Biochemist: The target is an outer membrane beta-barrel protein from Phocaeicola: MKTKLFFFTSLLLLSIATATAQTKEKGFFVEMNGGYGEVKTAFVSSTVENPLLFHLGYARYAVLTPSIGYQINRHWAAGFKIQFESIMEDEKRTTYTPYMRYNFLHPVKFNIFMDMQVSAIRHLGKNDVEGGINPGASYALNNHFSILLKYLFIGFNGEDRKSGAMIKSKNFIIDANWRRLQLGLQYIF

The starting binder is a nanobody, numbered sequentially along its chain: QVQLQESGGGLVQAGGSLRLSCTTSGFTFSDAIISWFRQAPGEEREFVGAIKRRGSRTYYADSVKGRFTISRDNAKNTFYLQMNSLKTEDTAVYYCAAVEPYHRGGTLLFVPLYWGQGTQVTVSS

Predicted starting complex, target first:
């Protein structure tokens, strides 16, 4: 009962969205987003209840996120992005993220959007997952190029896993860490 | 399963030198960091230094910089802690550990997940 109702309501909502879609804003686009900064580094002590941190200073952080997508209608797009993170020059993390984007129509040059996304995170030979919403904004420079800004993540993150009793596991997060801030460029074919 | 075994501990006079070894096995990831910790009687474990299994970057606590050197022999899956100019304050049980990086709250934390059994180092005056 609940599963059939959920599926039916999901199909109905999708049908309504497609029925209200405007067809004159279709096409492929590519994006390149990135960020740079420094992160604090520390070693954690072996004790669980009162972990001591041995701070080592700051390490360089860089991220580059190419994406390809297709604008289905005025509001909706679907796409795929790959995030490449580099920490301390040697630490690499790769994230593969299919997404659906909803664009709010305000104003024509300025847009606010949300990427509803699921990510597979490859780090140290492990695959972790997260799923949620990544908000953003864009400003059109001309008919083809836009400046992008993306920030925040709201959803579920599998990176916060238990490690003995040293790291608390968190399933739901609102991540406002500065590393979620990315600036970029979009090209619309 | 990851396993680590320390060796090379013993008794040494102040000002002397000693080299500890950490033999590793069972790693499923090539970029692990191998670290040395020490624990004096009645105290909490203290970070000494670390090295990646790949690459050349090393990390040292301020208390041992210039006196201790960490190195590796990848062919033998063995990591070394060369301790020079030893002081009585260096007396402790020394552990090697495999650590993993975790991102939390804007900080990159290196968390020791696998430990050896430890080796005693005693520095006499």
């Amino acid at each position: 009962m609940k599963t059939k109702l959920f599926f039916f309501t999901s199909l109905l909502l999708l049908s309504i969205a497609t029925a209200t879609a405007q067809t004159k804003e279709k096409g492929f686009f590519v994006e390149m987003n990135g960020g740079y900064g420094e992160v604090k580094t520390a070693f954690v002590s072996s004790t669980v209840e009162n972990p001591l941190l041995f701070h080592l200073g700051y390490a360089r952080y860089a991220v580059l996120t190419p994406s390809i997508g297709y604008q289905i209608n005025r509001h909706w797009a679907a796409g795929f992005k790959i995030q490449f993170e580099s920490i301390m020059e040697d630490e690499k993390r790769t994230t593969y993220t299919p997404y659906m984007r909803y664009n709010f129509l305000h104003p024509v040059k300025f847009n606010i959007f949300m990427d509803m996304q699921v990510s597979a995170i490859r780090h140290l030979g492990k695959n972790d997952v997260e799923g949620g919403i990544n908000p953003g904004a864009s400003y059109a420079l001309n008919n083809h190029f836009s400046i992008l800004l993306k920030y925040l993540f709201i959803g579920f993150n599998g990176e916060d896993r238990k490690s003995g009793a040293m790291i608390k596991s968190k399933n739901f997060i609102i991540d406002a860490n500065w590393r979620r801030l990315q600036l970029g460029l979009q090209y619309i074919f | 399963q990851v396993q680590l075994q320390e060796s090379g501990g013993g008794l040494v006079q102040a000002g002397g030198s000693l080299r500890l070894s950490c033999t590793t096995s069972g790693f499923t990831f090539s970029d692990a960091i191998i670290s040395w910790f020490r624990q004096a009687p009645g105290e909490e474990r203290e970070f000494v230094g670390a090295i990646k299994r790949r690459g050349s970057r090393t990390y040292y606590a301020d208390s041992v910089k210039g006196r201790f050197t960490i190195s590796r022999d990848n062919a033998k899956n063995t990591f070394y802690l060369q301790m020079n100019s030893l002081k009585t304050e260096d007396t402790a049980v020394y552990y090697c550990a495999a650590v993993e990086p975790y991102h939390r709250g804007g900080t990159l934390l290196f968390v020791p997940l696998y430990w050896g059994q430890g080796t005693q180092v005693t520095v006499s005056s």

Structural biologist: All structures and binding effects here are computed, not measured.

Biochemist: In the model, does the binder substitution F110->P tighten or loosen the complex?

Structural biologist: It loosens it greatly. F110, in CDR3, pairs its backbone with target A42 and V44 and rests against target F43 and M88. The candidate has no reliable pose, but proline lacks an amide hydrogen and probably disrupts that strand-like pairing.

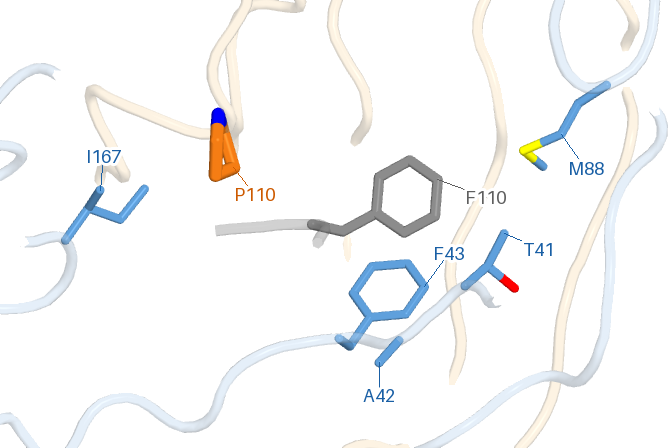
F110->P laid onto the earlier pose near target A42, F43 and M88, with the old side chain gray, the new one orange and target residues blue. These views use one predicted model apiece and draw its polar contacts as dashes; the discussion ignores those that don't recur across predictions.

Biochemist: True or false: S35->L, Y59->K and L109->M together would outperform the running best.

Structural biologist: False, the candidate is predicted to underperform badly. Beforehand, binder S35 grazes target F43, Y59 lies against target L56 and M88, and L109 meets target V44. Lysine may suit that nonpolar patch poorly, but no dependable pose emerges and no substitution is isolated.

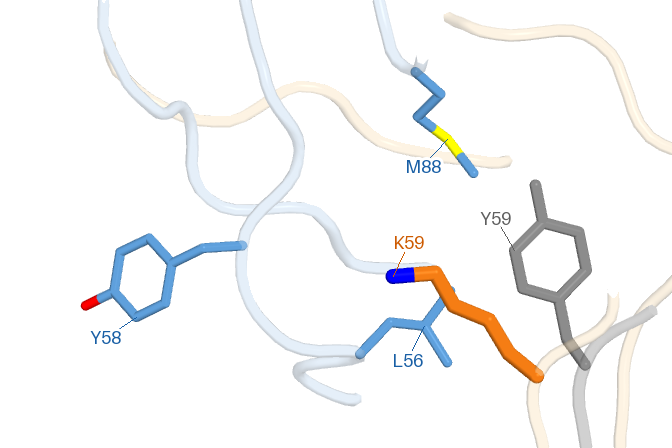
Y59->K beside target L56, Y58 and M88.

Biochemist: Is the F110->M candidate a weaker or stronger partner?

Structural biologist: Weaker, the prediction says, and its placement is uncertain. Methionine can still make backbone hydrogen bonds, so the ring's fit against target F43 and M88 probably matters too.

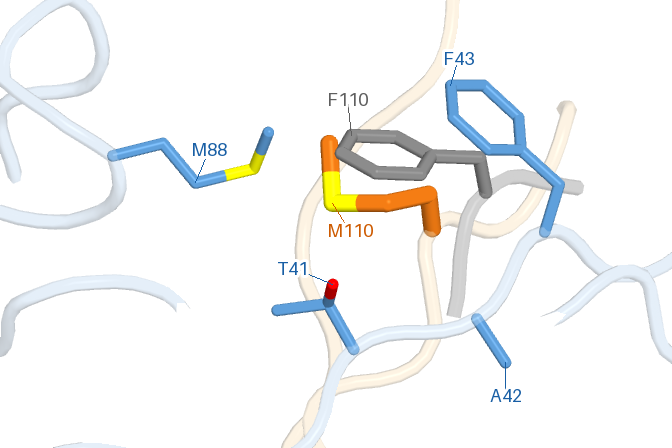
F110->M beside target A42, F43 and M88.

Biochemist: Does V99->I improve recognition of the target?

Structural biologist: No, predicted recognition worsens. V99, in CDR3, sits against target F43. There may be no room for a larger side chain, though the model offers no trustworthy pose to confirm that.

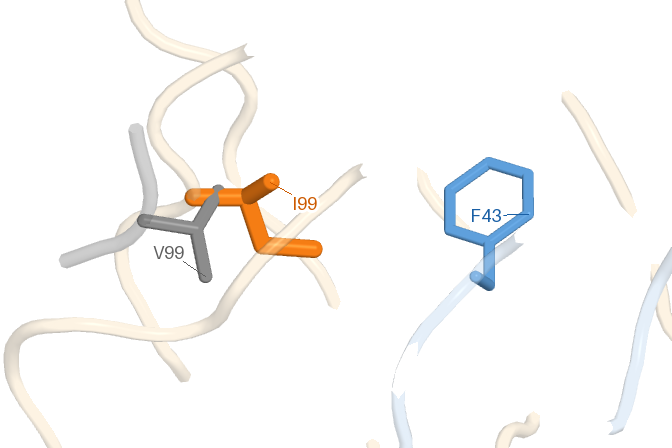
V99->I beside target F43.

Biochemist: Is binding lower or higher after K52->H?

Structural biologist: Higher, as computed, making this the running best. K52, in CDR2, forms a salt bridge with target E91 and a hydrogen bond to the backbone of target D90. Histidine only brushes them, but binder R53 now pairs with E91, while binder S56 and R57 engage D90. The benefit may come from these neighbours taking over the acidic patch.

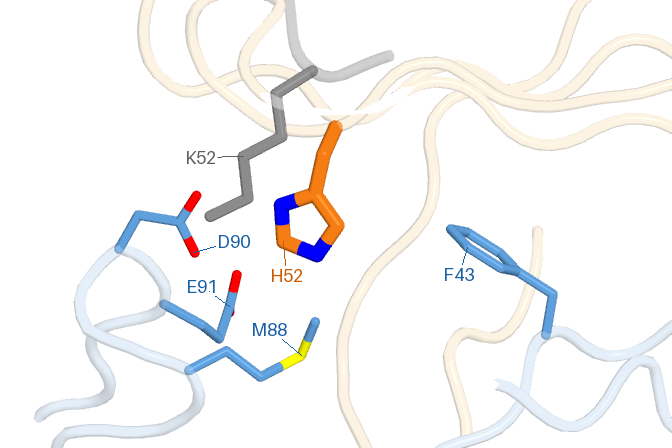
K52->H near target M88, D90 and E91.

Biochemist: With I33->F added, would you call the result a stronger or weaker binder?

Structural biologist: Weaker, by prediction. I33, in CDR1, leans on target F43, whereas phenylalanine merely skims target E91. Binder E44 also loses target V48. The ring seems not to settle into isoleucine's place in this background.

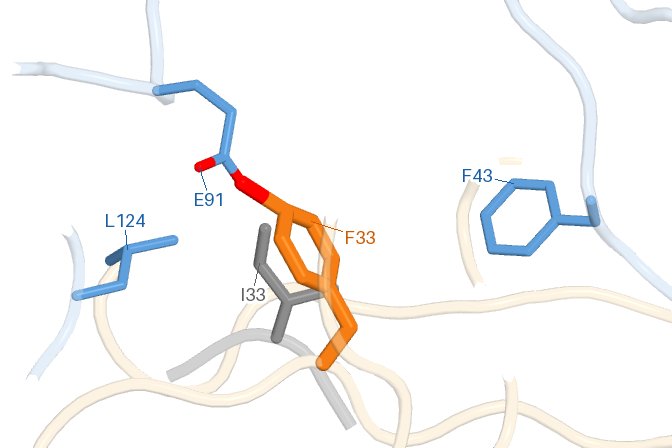
I33->F near target F43, E91 and L124.

Biochemist: Do D31->T and H52->K together tighten or loosen the modelled complex?

Structural biologist: They loosen it sharply, leaving no convincing pose. Binder D31 has no stable target contact, and H52 only light ones. Restoring lysine reverses an earlier gain, but the contacts don't explain so large a drop.

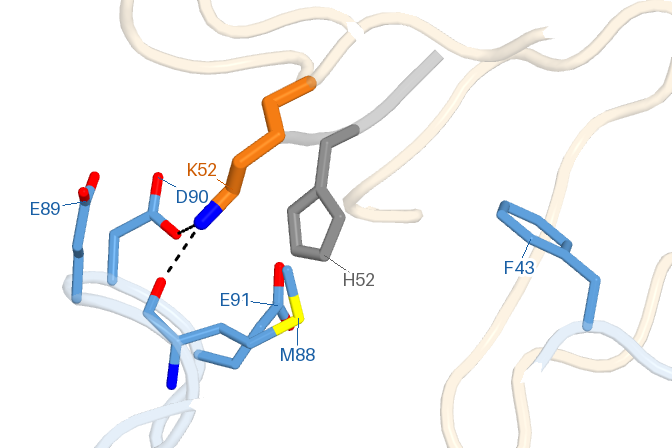
H52->K near target M88, D90 and E91.

Biochemist: True or false: R53->W would outperform the running best.

Structural biologist: False, it is expected to underperform. R53, in CDR2, makes a salt bridge with target E91, while tryptophan finds no lasting partner. The bridge from binder R57 to target D90 goes too. A neutral ring apparently cannot replace the positive charge here.

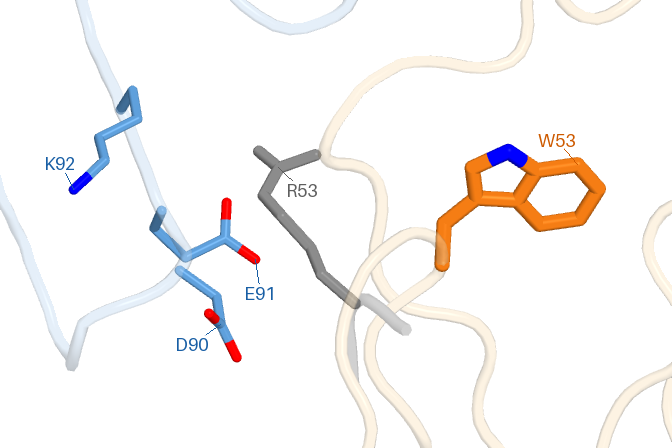
R53->W near target D90, E91 and K92.

Biochemist: Is a candidate with F29->S, D31->T and H103->M a weaker or stronger partner?

Structural biologist: Stronger in the model, and all three enter the running best. In CDR3, H103 hydrogen-bonds to target E85 and R179; methionine instead nestles among target V39, I87, R93 and R179, plausibly suiting their nonpolar portions. In CDR1, S29 grazes target L124 and G125, where F29 had no steady contact, and position 31 stays unengaged. Binder P101 gains target L124 and K126, while binder R53 and S56 release the acidic patch. No single substitution can take the credit.

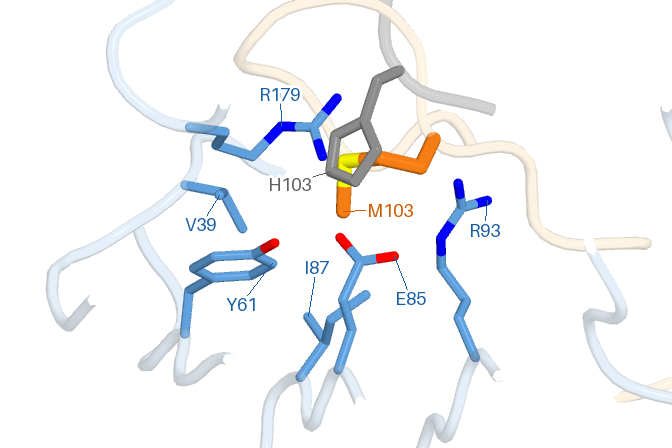
H103->M among target V39, E85, I87, R93 and R179.

Biochemist: Do I33->F and H52->K together improve recognition?

Structural biologist: Yes, predicted recognition improves, and both carry forward. Binder F33 now keeps the contact isoleucine had with target F43, and K52 replaces histidine's light touch with salt bridges to target D90 and E91. Each substitution appeared in a losing candidate earlier, so their value seems to depend on each other or on the changed background.

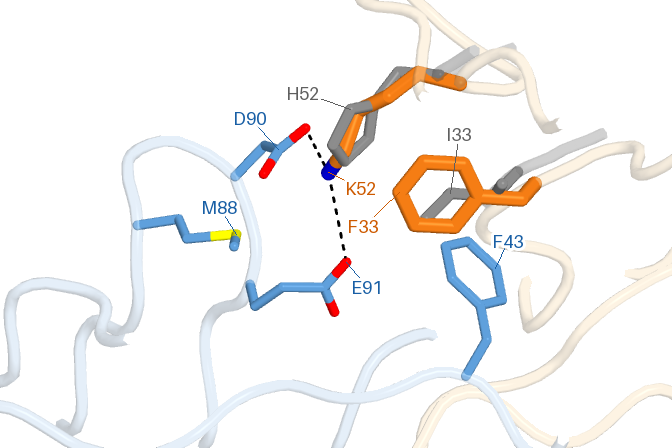
H52->K and I33->F near target F43, D90 and E91.

Biochemist: Is binding lower or higher after Y102->R and R104->A?

Structural biologist: Much lower, as modelled. In CDR3, Y102 lies against target K126, E159 and S163; arginine puts a positive charge near K126, probably repelling it. Alanine loses R104's hydrogen bond to the backbone of target K168, and binder P101 and M103 shed contacts too. Either substitution could contribute.

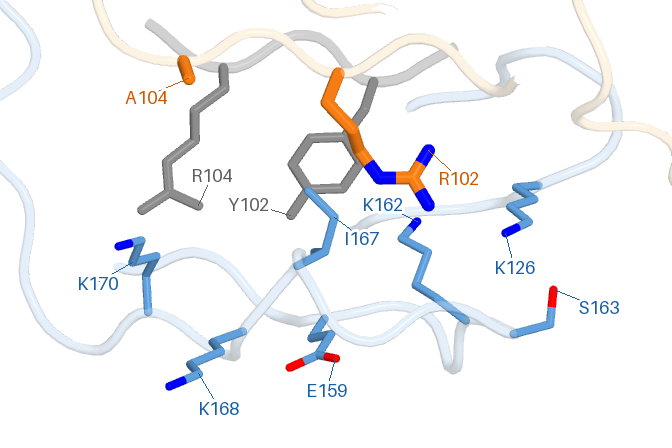
Y102->R and R104->A near target K126, E159, S163 and K168.

Biochemist: With G105->D, would you expect a stronger or weaker binder?

Structural biologist: Weaker, by the computation. The backbone of G105, in CDR3, hydrogen-bonds to target R179, whereas aspartate only brushes target K170 and N177. Binder S30, Y102 and M103 also lose contacts, suggesting that glycine permits a loop shape that aspartate disturbs.

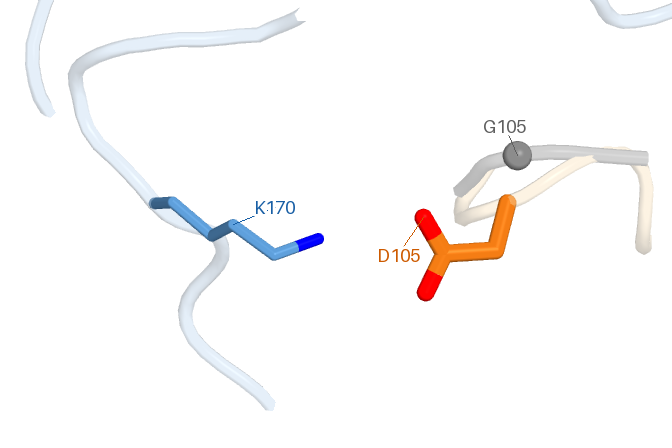
G105->D beside target K170.

Biochemist: Does V99->Y tighten or loosen the modelled complex?

Structural biologist: It loosens it greatly. Tyrosine keeps target F43 and adds packing and a hydrogen bond with target V44. However, binder K52 loses target E91, and binder G105 and G106 lose their backbone bonds to target R179 and K40. As with isoleucine, extra bulk seems unwelcome, here perhaps displacing the loop.

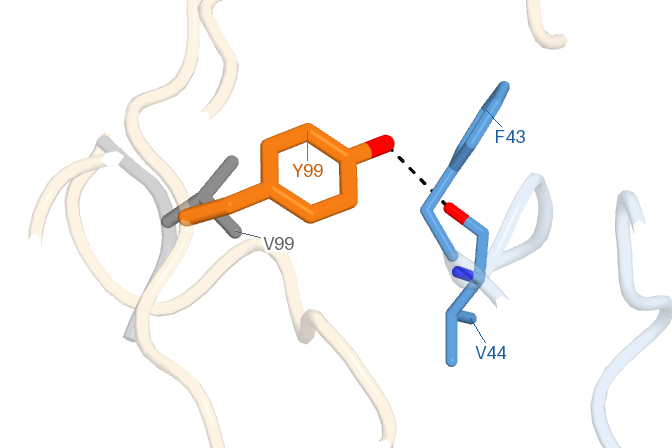
V99->Y beside target F43 and V44.

Biochemist: True or false: Y102->R with F110->I would outperform the running best.

Structural biologist: False, it is predicted to fall far short, with no credible pose. The binder gives up one ring beside target K126 and another against target F43 and L56. Charge repulsion and poorer packing are both plausible, but cannot be separated.

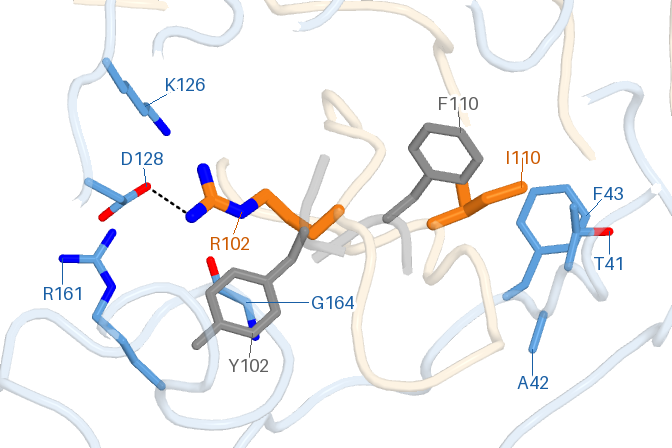
F110->I and Y102->R near target A42, F43 and K126.

Biochemist: Is the Y59->F candidate a weaker or stronger partner?

Structural biologist: Apparently neither; predicted binding is about the same, so the running best keeps tyrosine. Either ring at this CDR2 position rests on target L56, suggesting that the hydroxyl adds little. Binder L113 loses target S163 without evident cost.

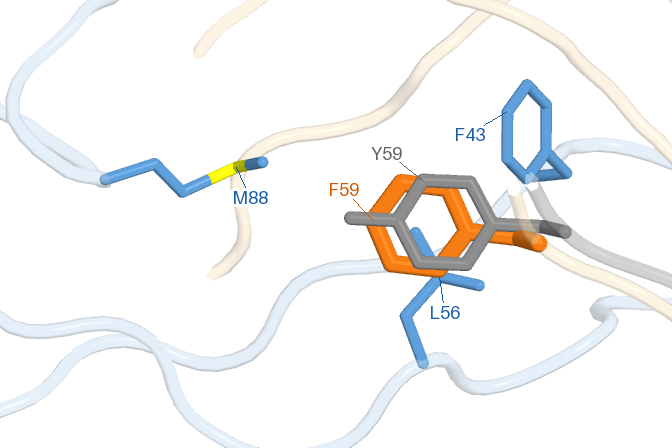
Y59->F near target F43, L56 and M88.

Biochemist: Do S29->M and L109->W improve recognition?

Structural biologist: No, computed recognition worsens. Binder position 29 still only grazes target L124. L109 touches target L53, and tryptophan adds target A42 and I167, but binder L108 loses target E91 and binder V111 loses target V44. The large ring may unsettle its neighbours, though methionine could share the blame.

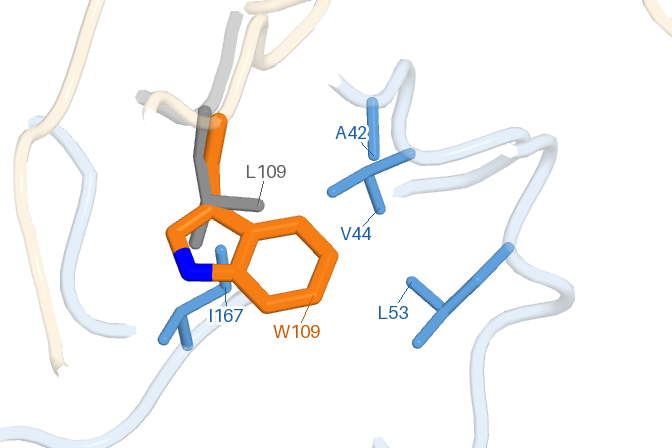
L109->W among target A42, V44, L53 and I167.

Biochemist: Is binding lower or higher after T107->Y, L108->N and P112->M?

Structural biologist: Far lower in the prediction, which cannot place the candidate reliably. In the running best's CDR3, T107 touches target K40, and P112 meets target V44 and M166. Binder L108 pairs its backbone with target K40 and A42 while contacting target T41, I87 and E91. Changing all three may disrupt this paired segment.

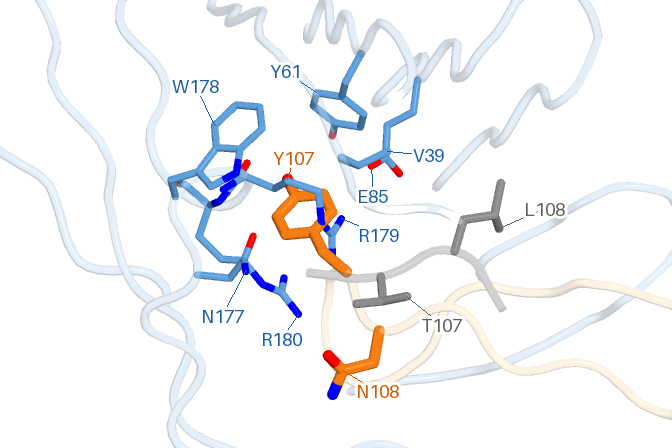
L108->N and T107->Y laid onto the earlier pose near target V39, Y61, E85 and R179.

Biochemist: Which design is best overall?

Structural biologist: The one carrying F29->S, D31->T, I33->F and H103->M, with position 52 back at lysine. Its predicted binding ranks far above the start's, with moderate confidence in the interface. Its sequence is: QVQLQESGGGLVQAGGSLRLSCTTSGFTSSTAFISWFRQAPGEEREFVGAIKRRGSRTYYADSVKGRFTISRDNAKNTFYLQMNSLKTEDTAVYYCAAVEPYMRGGTLLFVPLYWGQGTQVTVSS

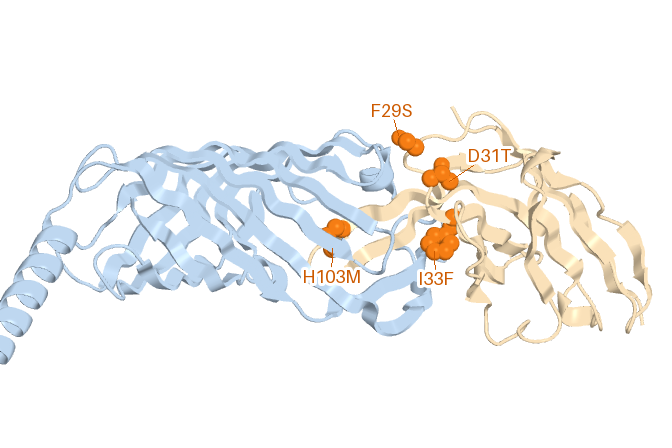
The whole final complex, with the target pale blue, the binder pale orange and side chains that differ from the start as orange spheres.

Biochemist: What does this target want from a binder?

Structural biologist: The predictions favor a CDR3 that pairs its backbone with target K40, A42 and V44 through binder G106, L108 and F110. They also favor nonpolar side chains around target F43, supplied by binder F33, F47, A50, V99 and F110. Among the residues tried, compact valine does best at 99 and phenylalanine at 110, while either tyrosine or phenylalanine serves at 59.

Around that core, they favor binder Y102 against target K126, glycine at 105 and, at least alongside its companion substitutions, methionine at 103. Target D90 and E91 appear to welcome positive charge from CDR2, through K52 or through R53 and R57 depending on the background, so binder positions 33 and 52 are best judged in context.

The predictions argue against proline in the paired segment, extra bulk at binder position 99, aspartate at 105 and probably positive charge beside target K126. A larger side chain can gain contacts of its own and still lower predicted binding when contacts elsewhere give way.